Student: The target is small ribosomal subunit protein bS6, from unclassified Acidobacteriota.

Target sequence: MGPAKTQARPGGVDRMLQYETVFIADSTYTDEEIDELIKGYDQVITSAKGKMLKVEKWGKRRLAYAIRRNEEGVYVLMTIECPPSLVKELDRRYRMNDRILRHLVVRVENEAQLGPSPMMKPRPERDELLAEPPLVS

Starting nanobody: QLQLVESGGGLVQAGGSLRLSCTASGSADNMGWFRQGPGKEREFVASIRWRVGLTYYADSVKGRFTISRDNAKNTLYLQMNSLKSEDTAVYYCAASTYVTSPTDFPHWGKGTRVTVSS

Structure prediction before any mutation:
């Protein structure tokens, strides 16, 4: 580590990265309640000077395994731009909400790879579901 | 500088409806509506995240007002239904060309007056 002020940053644009995040909500959520969840995350993201680039509501889909007696969940994909430090806050908020069954946050390594992405690139599973929480939270 | 031009204001009877429009001269990240009634401070009414379409409403107008956009015409709308005398105000279109909170806007139109008669 060099002298104290040679660290690039704080708050520079080079600290904004792009992520894809998916959450699976309890199937009893109404569409309006899903919209309110998405707006809550939008405010968290924008408070950190990030922005939501894309929102895809995939709707109710069957889970590979029941989770807390849910055999279905409501899938929402969000593509976001934010500081890496916000990822921890998003992860915390997902985990604190008992009605979110599963979630995933994956860094987008190349902006040219942005676009419709119903599945995360590193997980081309045979199933239609997110991976069990073996790796990411 | 981004230019915002409101239209659609006027006199309407209580219980009636009115649609406001706001045309922007360029792209915005967030657009919304504020209003200022007689003797009152300006207050937030509604906003929309332009790219993704997320909408925000003040509690006083939820269920009665609908914000929407036409991306092709670069135009913001406010559909106001079930109007009350308390909705009498000058309505301002607002916009941000960069990321801000859903209620924080640096650019403003000149306003359009809405009067709700009983």
């Amino acid at each position: 580590m060099g002298p104290a002020k040679t660290q690039a940053r704080p708050g520079g644009v080079d600290r904004m990265l792009q992520y894809e995040t998916v959450f699976i909500a309890d199937s009893t959520y109404t569409d309006e309640e899903i919209d309110e969840l998405i707006k809550g995350y939008d405010q968290v993201i924008t408070s950190a000077k990030g922005k939501m680039l894309k929102v895809e509501k995939w709707g109710k889909r069957r889970l590979a395994y029941a989770i807390r007696r849910n055999e279905e969940g409501v899938y929402v994909l969000m593509t976001i731009e934010c500081p890496p430090s916000l990822v921890k806050e998003l992860d915390r908020r997902y985990r604190m909400n008992d009605r979110i069954l599963r979630h995933l946050v994956v860094r987008v390594e190349n902006e040219a790879q942005l676009g419709p992405s119903p599945m995360m690139k590193p997980r081309p599973e045979r199933d239609e579901l997110l991976a069990e929480p073996p790796l990411v939270s | 500088q981004l230019q915002l031009v409101e239209s659609g204001g006027g006199l309407v009877q209580a219980g009636g409806s009115l649609r406001l429009s706001c045309t922007a001269s360029g792209s915005a990240d967030n657009m919304g509506w504020f209003r200022q009634g007689p003797g009152k401070e300006r207050e937030f009414v509604a906003s929309i995240r332009w790219r993704v379409g997320l909408t925000y409403y003040a509690d006083s107008v939820k269920g009665r007002f609908t914000i929407s956009r036409d991306n092709a015409k670069n135009t913001l709308y406010l559909q106001m239904n079930s109007l009350k005398s308390e909705d009498t105000a000058v309505y301002y279109c607002a916009a941000s060309t960069y990321v801000t909170s859903p209620t924080d806007f640096p650019h403003w139109g000149k306003g359009t007056r809405v009067t709700v008669s009983s």

Tutor: All structures and binding effects here are computed estimates, with no experimental test behind them.

Student: With each chain numbered sequentially, what does the nanobody mutation T100M do?

Tutor: Computed binding goes down sharply. T100, in the CDR3 loop, only grazes target T46, and with methionine there the nanobody has no reliable placement. The longer side chain may disturb the loop, but so faint a contact does not explain the loss.

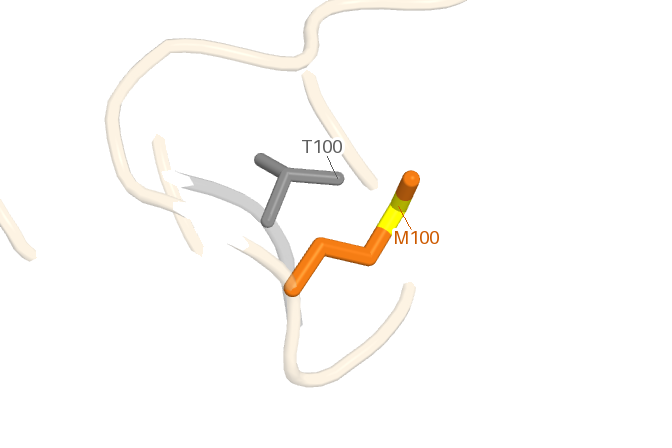
Binder T100M, with no target residue near enough to draw; close-ups show old side chains in gray, new ones in orange and target residues in blue. Each close-up shows one of several predicted models, with close polar atoms joined by dashes; the text goes by what most predictions agree on, which may be fewer bonds.

Student: What about V52I, in CDR2?

Tutor: It is predicted to bind worse than the starting design. Binder V52 rests against M52, L53 and K54 on a target strand, whereas isoleucine gives no dependable pose. Isoleucine is just one carbon larger, which suggests that space here is tight.

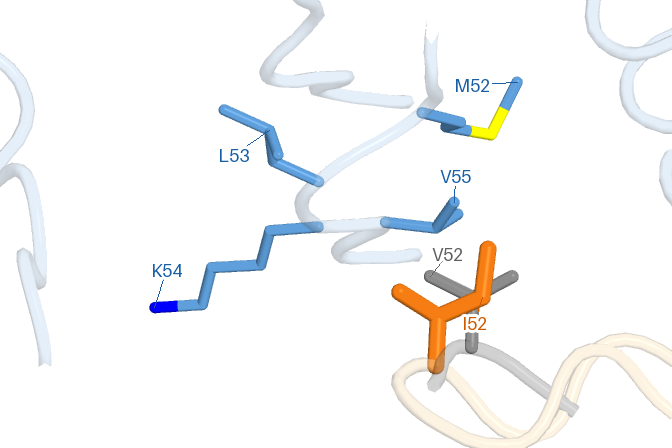
Binder V52I beside target M52, L53, K54 and V55.

Student: How does the candidate with N30D and V52A fare?

Tutor: Computed binding goes up, and it becomes the best design so far, with both mutations carried forward. Binder A52 keeps the contact with target M52 while giving up L53 and K54. Position 30, in CDR1, has no consistent target contact before or after. Elsewhere, binder R51 no longer sits close to the like charge of target K51. Less crowding and less repulsion could both help, but neither mutation can be credited alone.

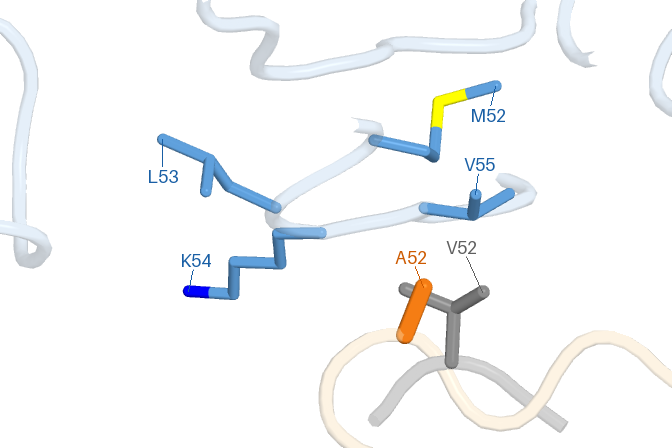
Binder V52A beside target M52, L53, K54 and V55.

Student: From that design, what happens with A52F and P102N?

Tutor: The calculation strongly disfavors the pair. Binder A52 touches target M52, P102 has no lasting contact in this design, and the mutated nanobody finds no convincing pose. A phenyl ring may be too bulky beside the strand, though this candidate cannot separate the mutations.

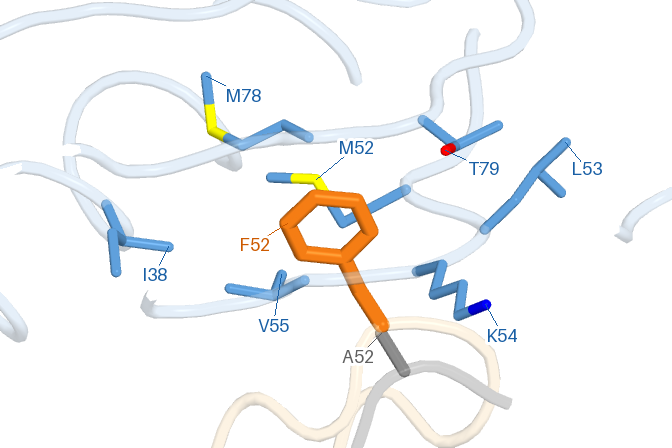
Binder A52F with target I38, M52 through V55, M78 and T79.

Student: And D29N, in CDR1?

Tutor: It is predicted to bind much worse than the best design so far. Binder D29 forms a salt bridge with target K51, and with asparagine the docking becomes uncertain. Asparagine has nearly the same shape but is neutral, so the negative charge probably matters.

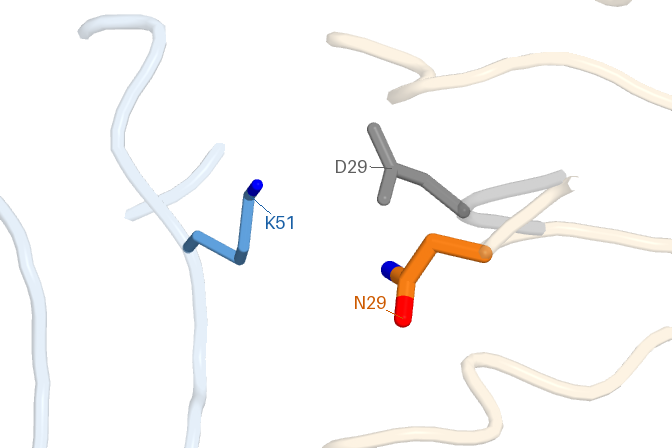
Binder D29N near target K51.

Student: What does Y56V do, at the edge of CDR2?

Tutor: Computed binding falls steeply. Binder Y56 lies against K39 and hydrogen-bonds to D42, both on a target helix. Valine yields no trustworthy complex, plausibly because it has neither the ring's reach nor its hydroxyl.

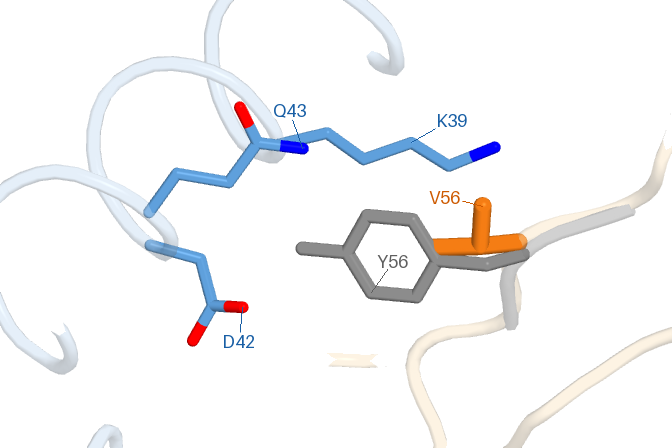
Binder Y56V with target K39, D42 and Q43.

Student: How about Y56D?

Tutor: This too is heavily disfavored, with no settled pose. Aspartate might seem a partner for target K39, but it removes the ring that lies along that lysine and could put a negative charge near target D42, tyrosine's hydrogen-bond partner.

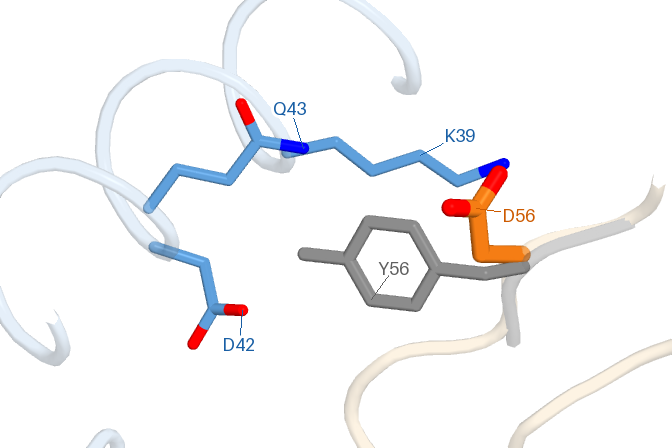
Binder Y56D with target K39, D42 and Q43.

Student: What comes of A52H?

Tutor: Computed binding drops a long way. Alanine's methyl group fits against target M52, while histidine leaves the nanobody without a clear position. As a lone mutation, it strengthens the inference that this spot has little room for a ring, even a polar one.

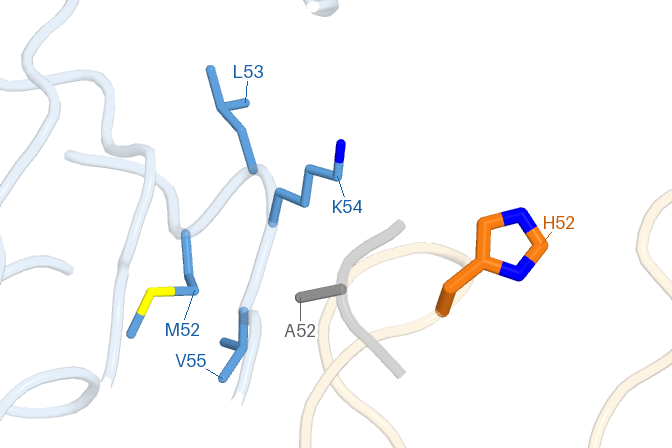
Binder A52H beside target M52, L53, K54 and V55.

Student: What is the prediction for Y56R?

Tutor: It is predicted to bind far worse. Tyrosine's contacts with target K39 and D42 give way to an unresolved interface. Arginine could in principle pair with D42, but it would also bring a positive charge toward K39, and its flexible chain may be a poor substitute for a flat ring.

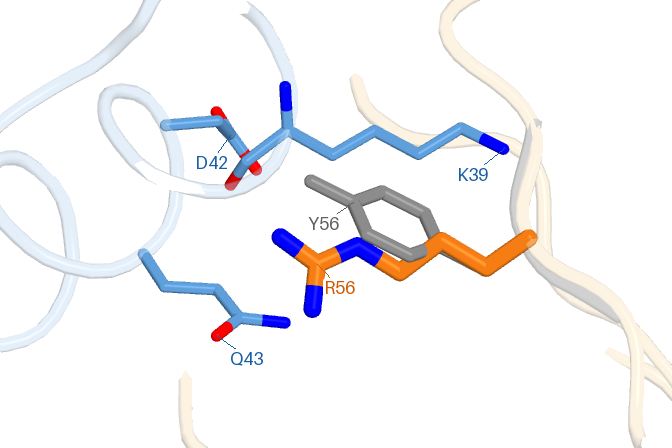
Binder Y56R with target K39, D42 and Q43.

Student: And R49N, in CDR2?

Tutor: The calculation disfavors it by a wide margin. Binder R49 makes a salt bridge with D42 on the target helix, and no credible pose emerges with asparagine. A short, neutral amide presumably cannot replace arginine's reach and charge.

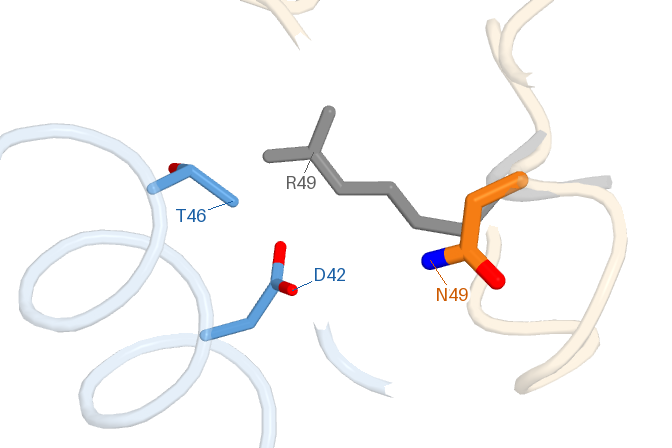
Binder R49N near target D42 and T46.

Student: What if D30N and G53D come together?

Tutor: Computed binding goes far down, and the complex is poorly defined. Neither binder D30 nor G53 touches the target consistently, so direct contacts do not explain it. Glycine may permit a CDR2 turn that aspartate strains, or the charge at position 30 may matter from a distance.

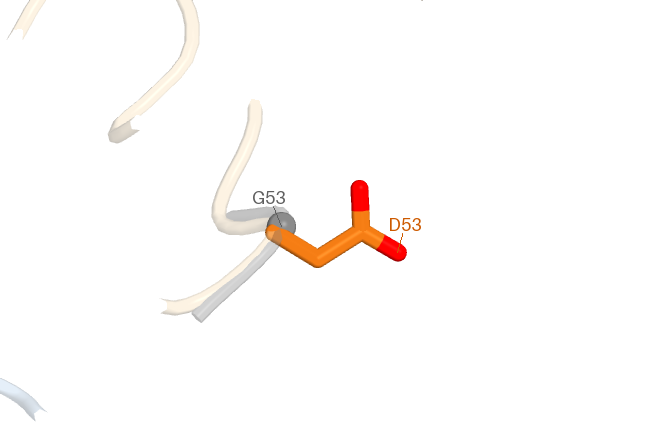
Binder G53D, with no target residue near enough to draw.

Student: How does A52M with Y56E compare?

Tutor: It is predicted to bind much worse than the best design so far, with no reliable arrangement of the chains. It replaces both the alanine against target M52 and the tyrosine against target K39 and D42. Bulk beside the strand, an acid near D42, or both could be responsible.

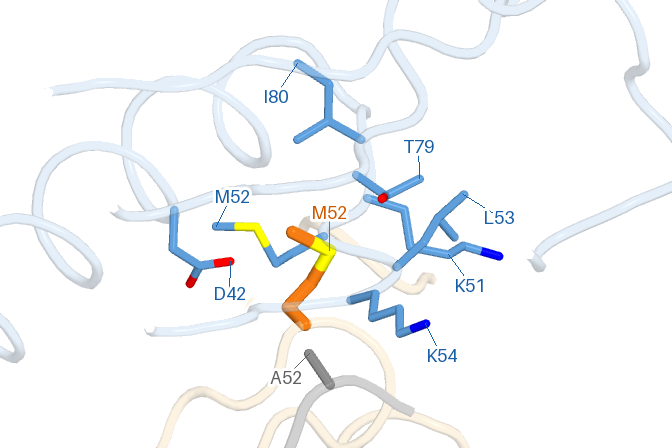
Binder A52M with target D42, K51 through K54, T79 and I80.

Student: What does R49S give?

Tutor: A large fall in computed binding. Serine cannot make arginine's salt bridge with target D42, and the pose is again uncertain. Together with R49N, this suggests that being polar is not enough at this position.

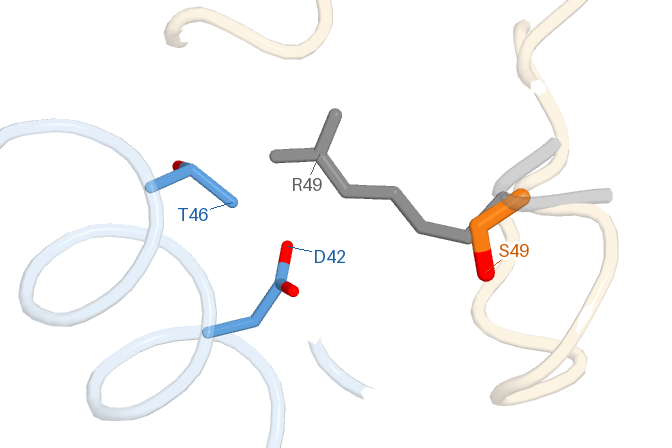
Binder R49S near target D42 and T46.

Student: And the candidate with D29F?

Tutor: It is strongly disfavored by the calculation. Phenylalanine removes the charge that pairs with target K51, and no dependable complex results. Both a similarly sized amide and a large hydrophobic ring fare poorly here, so the lost salt bridge is the simplest shared explanation.

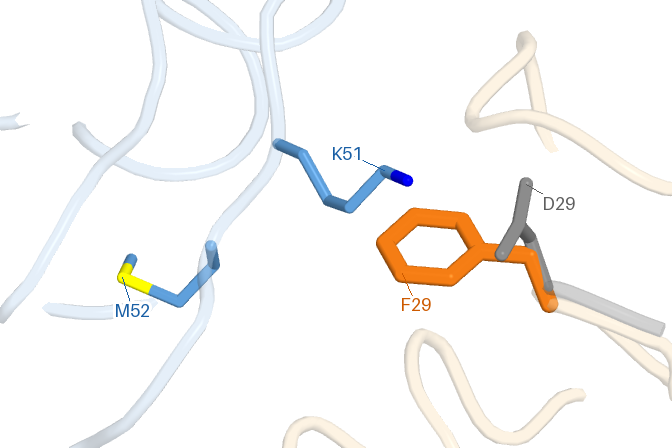
Binder D29F near target K51 and M52.

Student: What about D30N combined with V99L?

Tutor: Computed binding goes down greatly. Binder V99, in CDR3, nestles against target T46 and K51, while this candidate cannot be placed with confidence. Leucine may fit that surface poorly, but D30N also appears in the disfavored candidate with G53D, so the cause stays open.

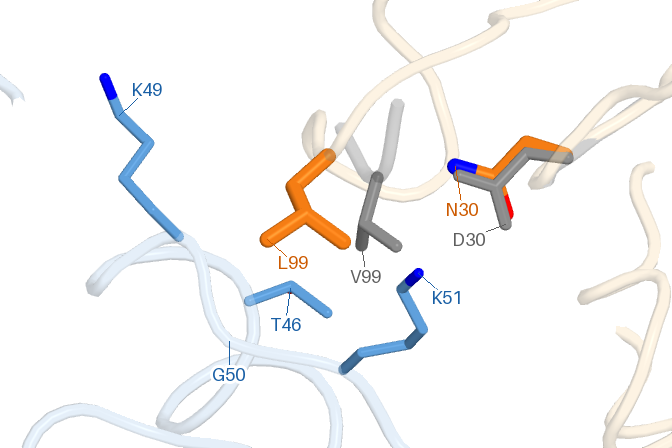
Binder V99L and D30N with target T46, K49, G50 and K51.

Student: How does V99Q do?

Tutor: It is predicted to bind better and is kept, giving a new best design so far. Binder Q99 still lies against target K51, loses valine's contact with T46, and adds a hydrogen bond to the backbone of target M52. Glutamine's methylene groups can pack against a lysine while its amide reaches the strand's backbone, a combination that probably explains the gain.

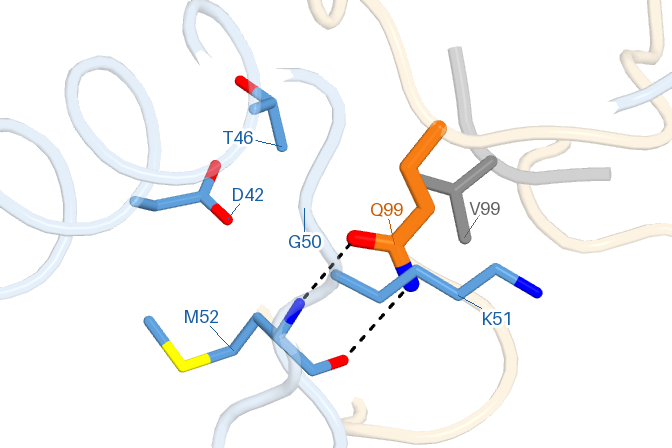
Binder V99Q with target D42, T46, G50, K51 and M52.

Student: What happens when P102N is made on that design?

Tutor: Computed binding goes up, so the mutation stays. Neither proline nor asparagine holds a steady target contact, but binder Q99 now hydrogen-bonds to target D42 and T46 and also packs against T46. The effect looks indirect: replacing a rigid proline may let CDR3 seat the glutamine better. It also points toward A52F as the problem in the earlier pair, although that candidate lacks Q99.

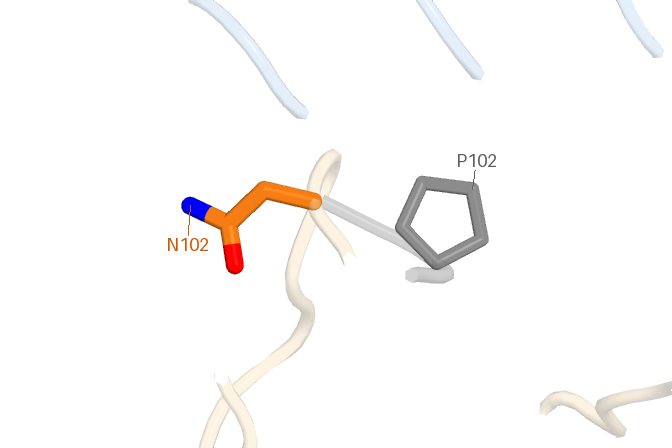
Binder P102N, with no target residue near enough to draw.

Student: Which design is best overall?

Tutor: The one carrying N30D, V52A, V99Q and P102N. It is predicted to bind far better than the starting nanobody, and its interface is modeled with confidence.

Final sequence: QLQLVESGGGLVQAGGSLRLSCTASGSADDMGWFRQGPGKEREFVASIRWRAGLTYYADSVKGRFTISRDNAKNTLYLQMNSLKSEDTAVYYCAASTYQTSNTDFPHWGKGTRVTVSS

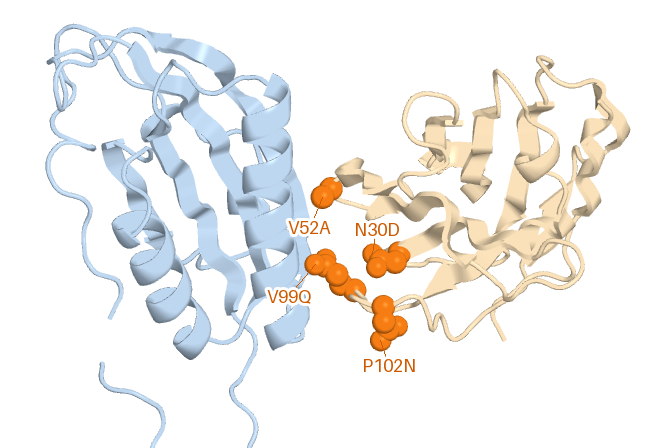
The whole final complex, with the target in pale blue, the binder in pale orange and side chains that differ from the start as orange spheres.

Student: So what does this target want from a binder?

Tutor: The predictions favor a binder that holds both the helix around target D42 and the strand around target M52. On the helix, they favor a long, positive side chain at binder position 49, where arginine pairs with D42 and hydrogen-bonds to T46. They also favor tyrosine at 56, which in the final model lies along target K39 and hydrogen-bonds to D42 and Q43. Binder L54 packs against target I38, K39 and D42, and binder T55 makes a backbone hydrogen bond with K39, though no candidate varies either.

On the strand, the predictions favor an acid at binder position 29 facing target K51, and a small residue at 52, where alanine ends up against target M52 and K54. Binder R51, also never varied, rests on target L53. Glutamine at 99 links helix and strand through hydrogen bonds, apparently helped by asparagine in place of proline at 102.

The changes to avoid, by these calculations, are bulk at 52, neutral replacements at 29 or 49, and small or charged substitutes for Y56. Binder D30 and G53 are also worth keeping, although the evidence for them comes only from paired mutations.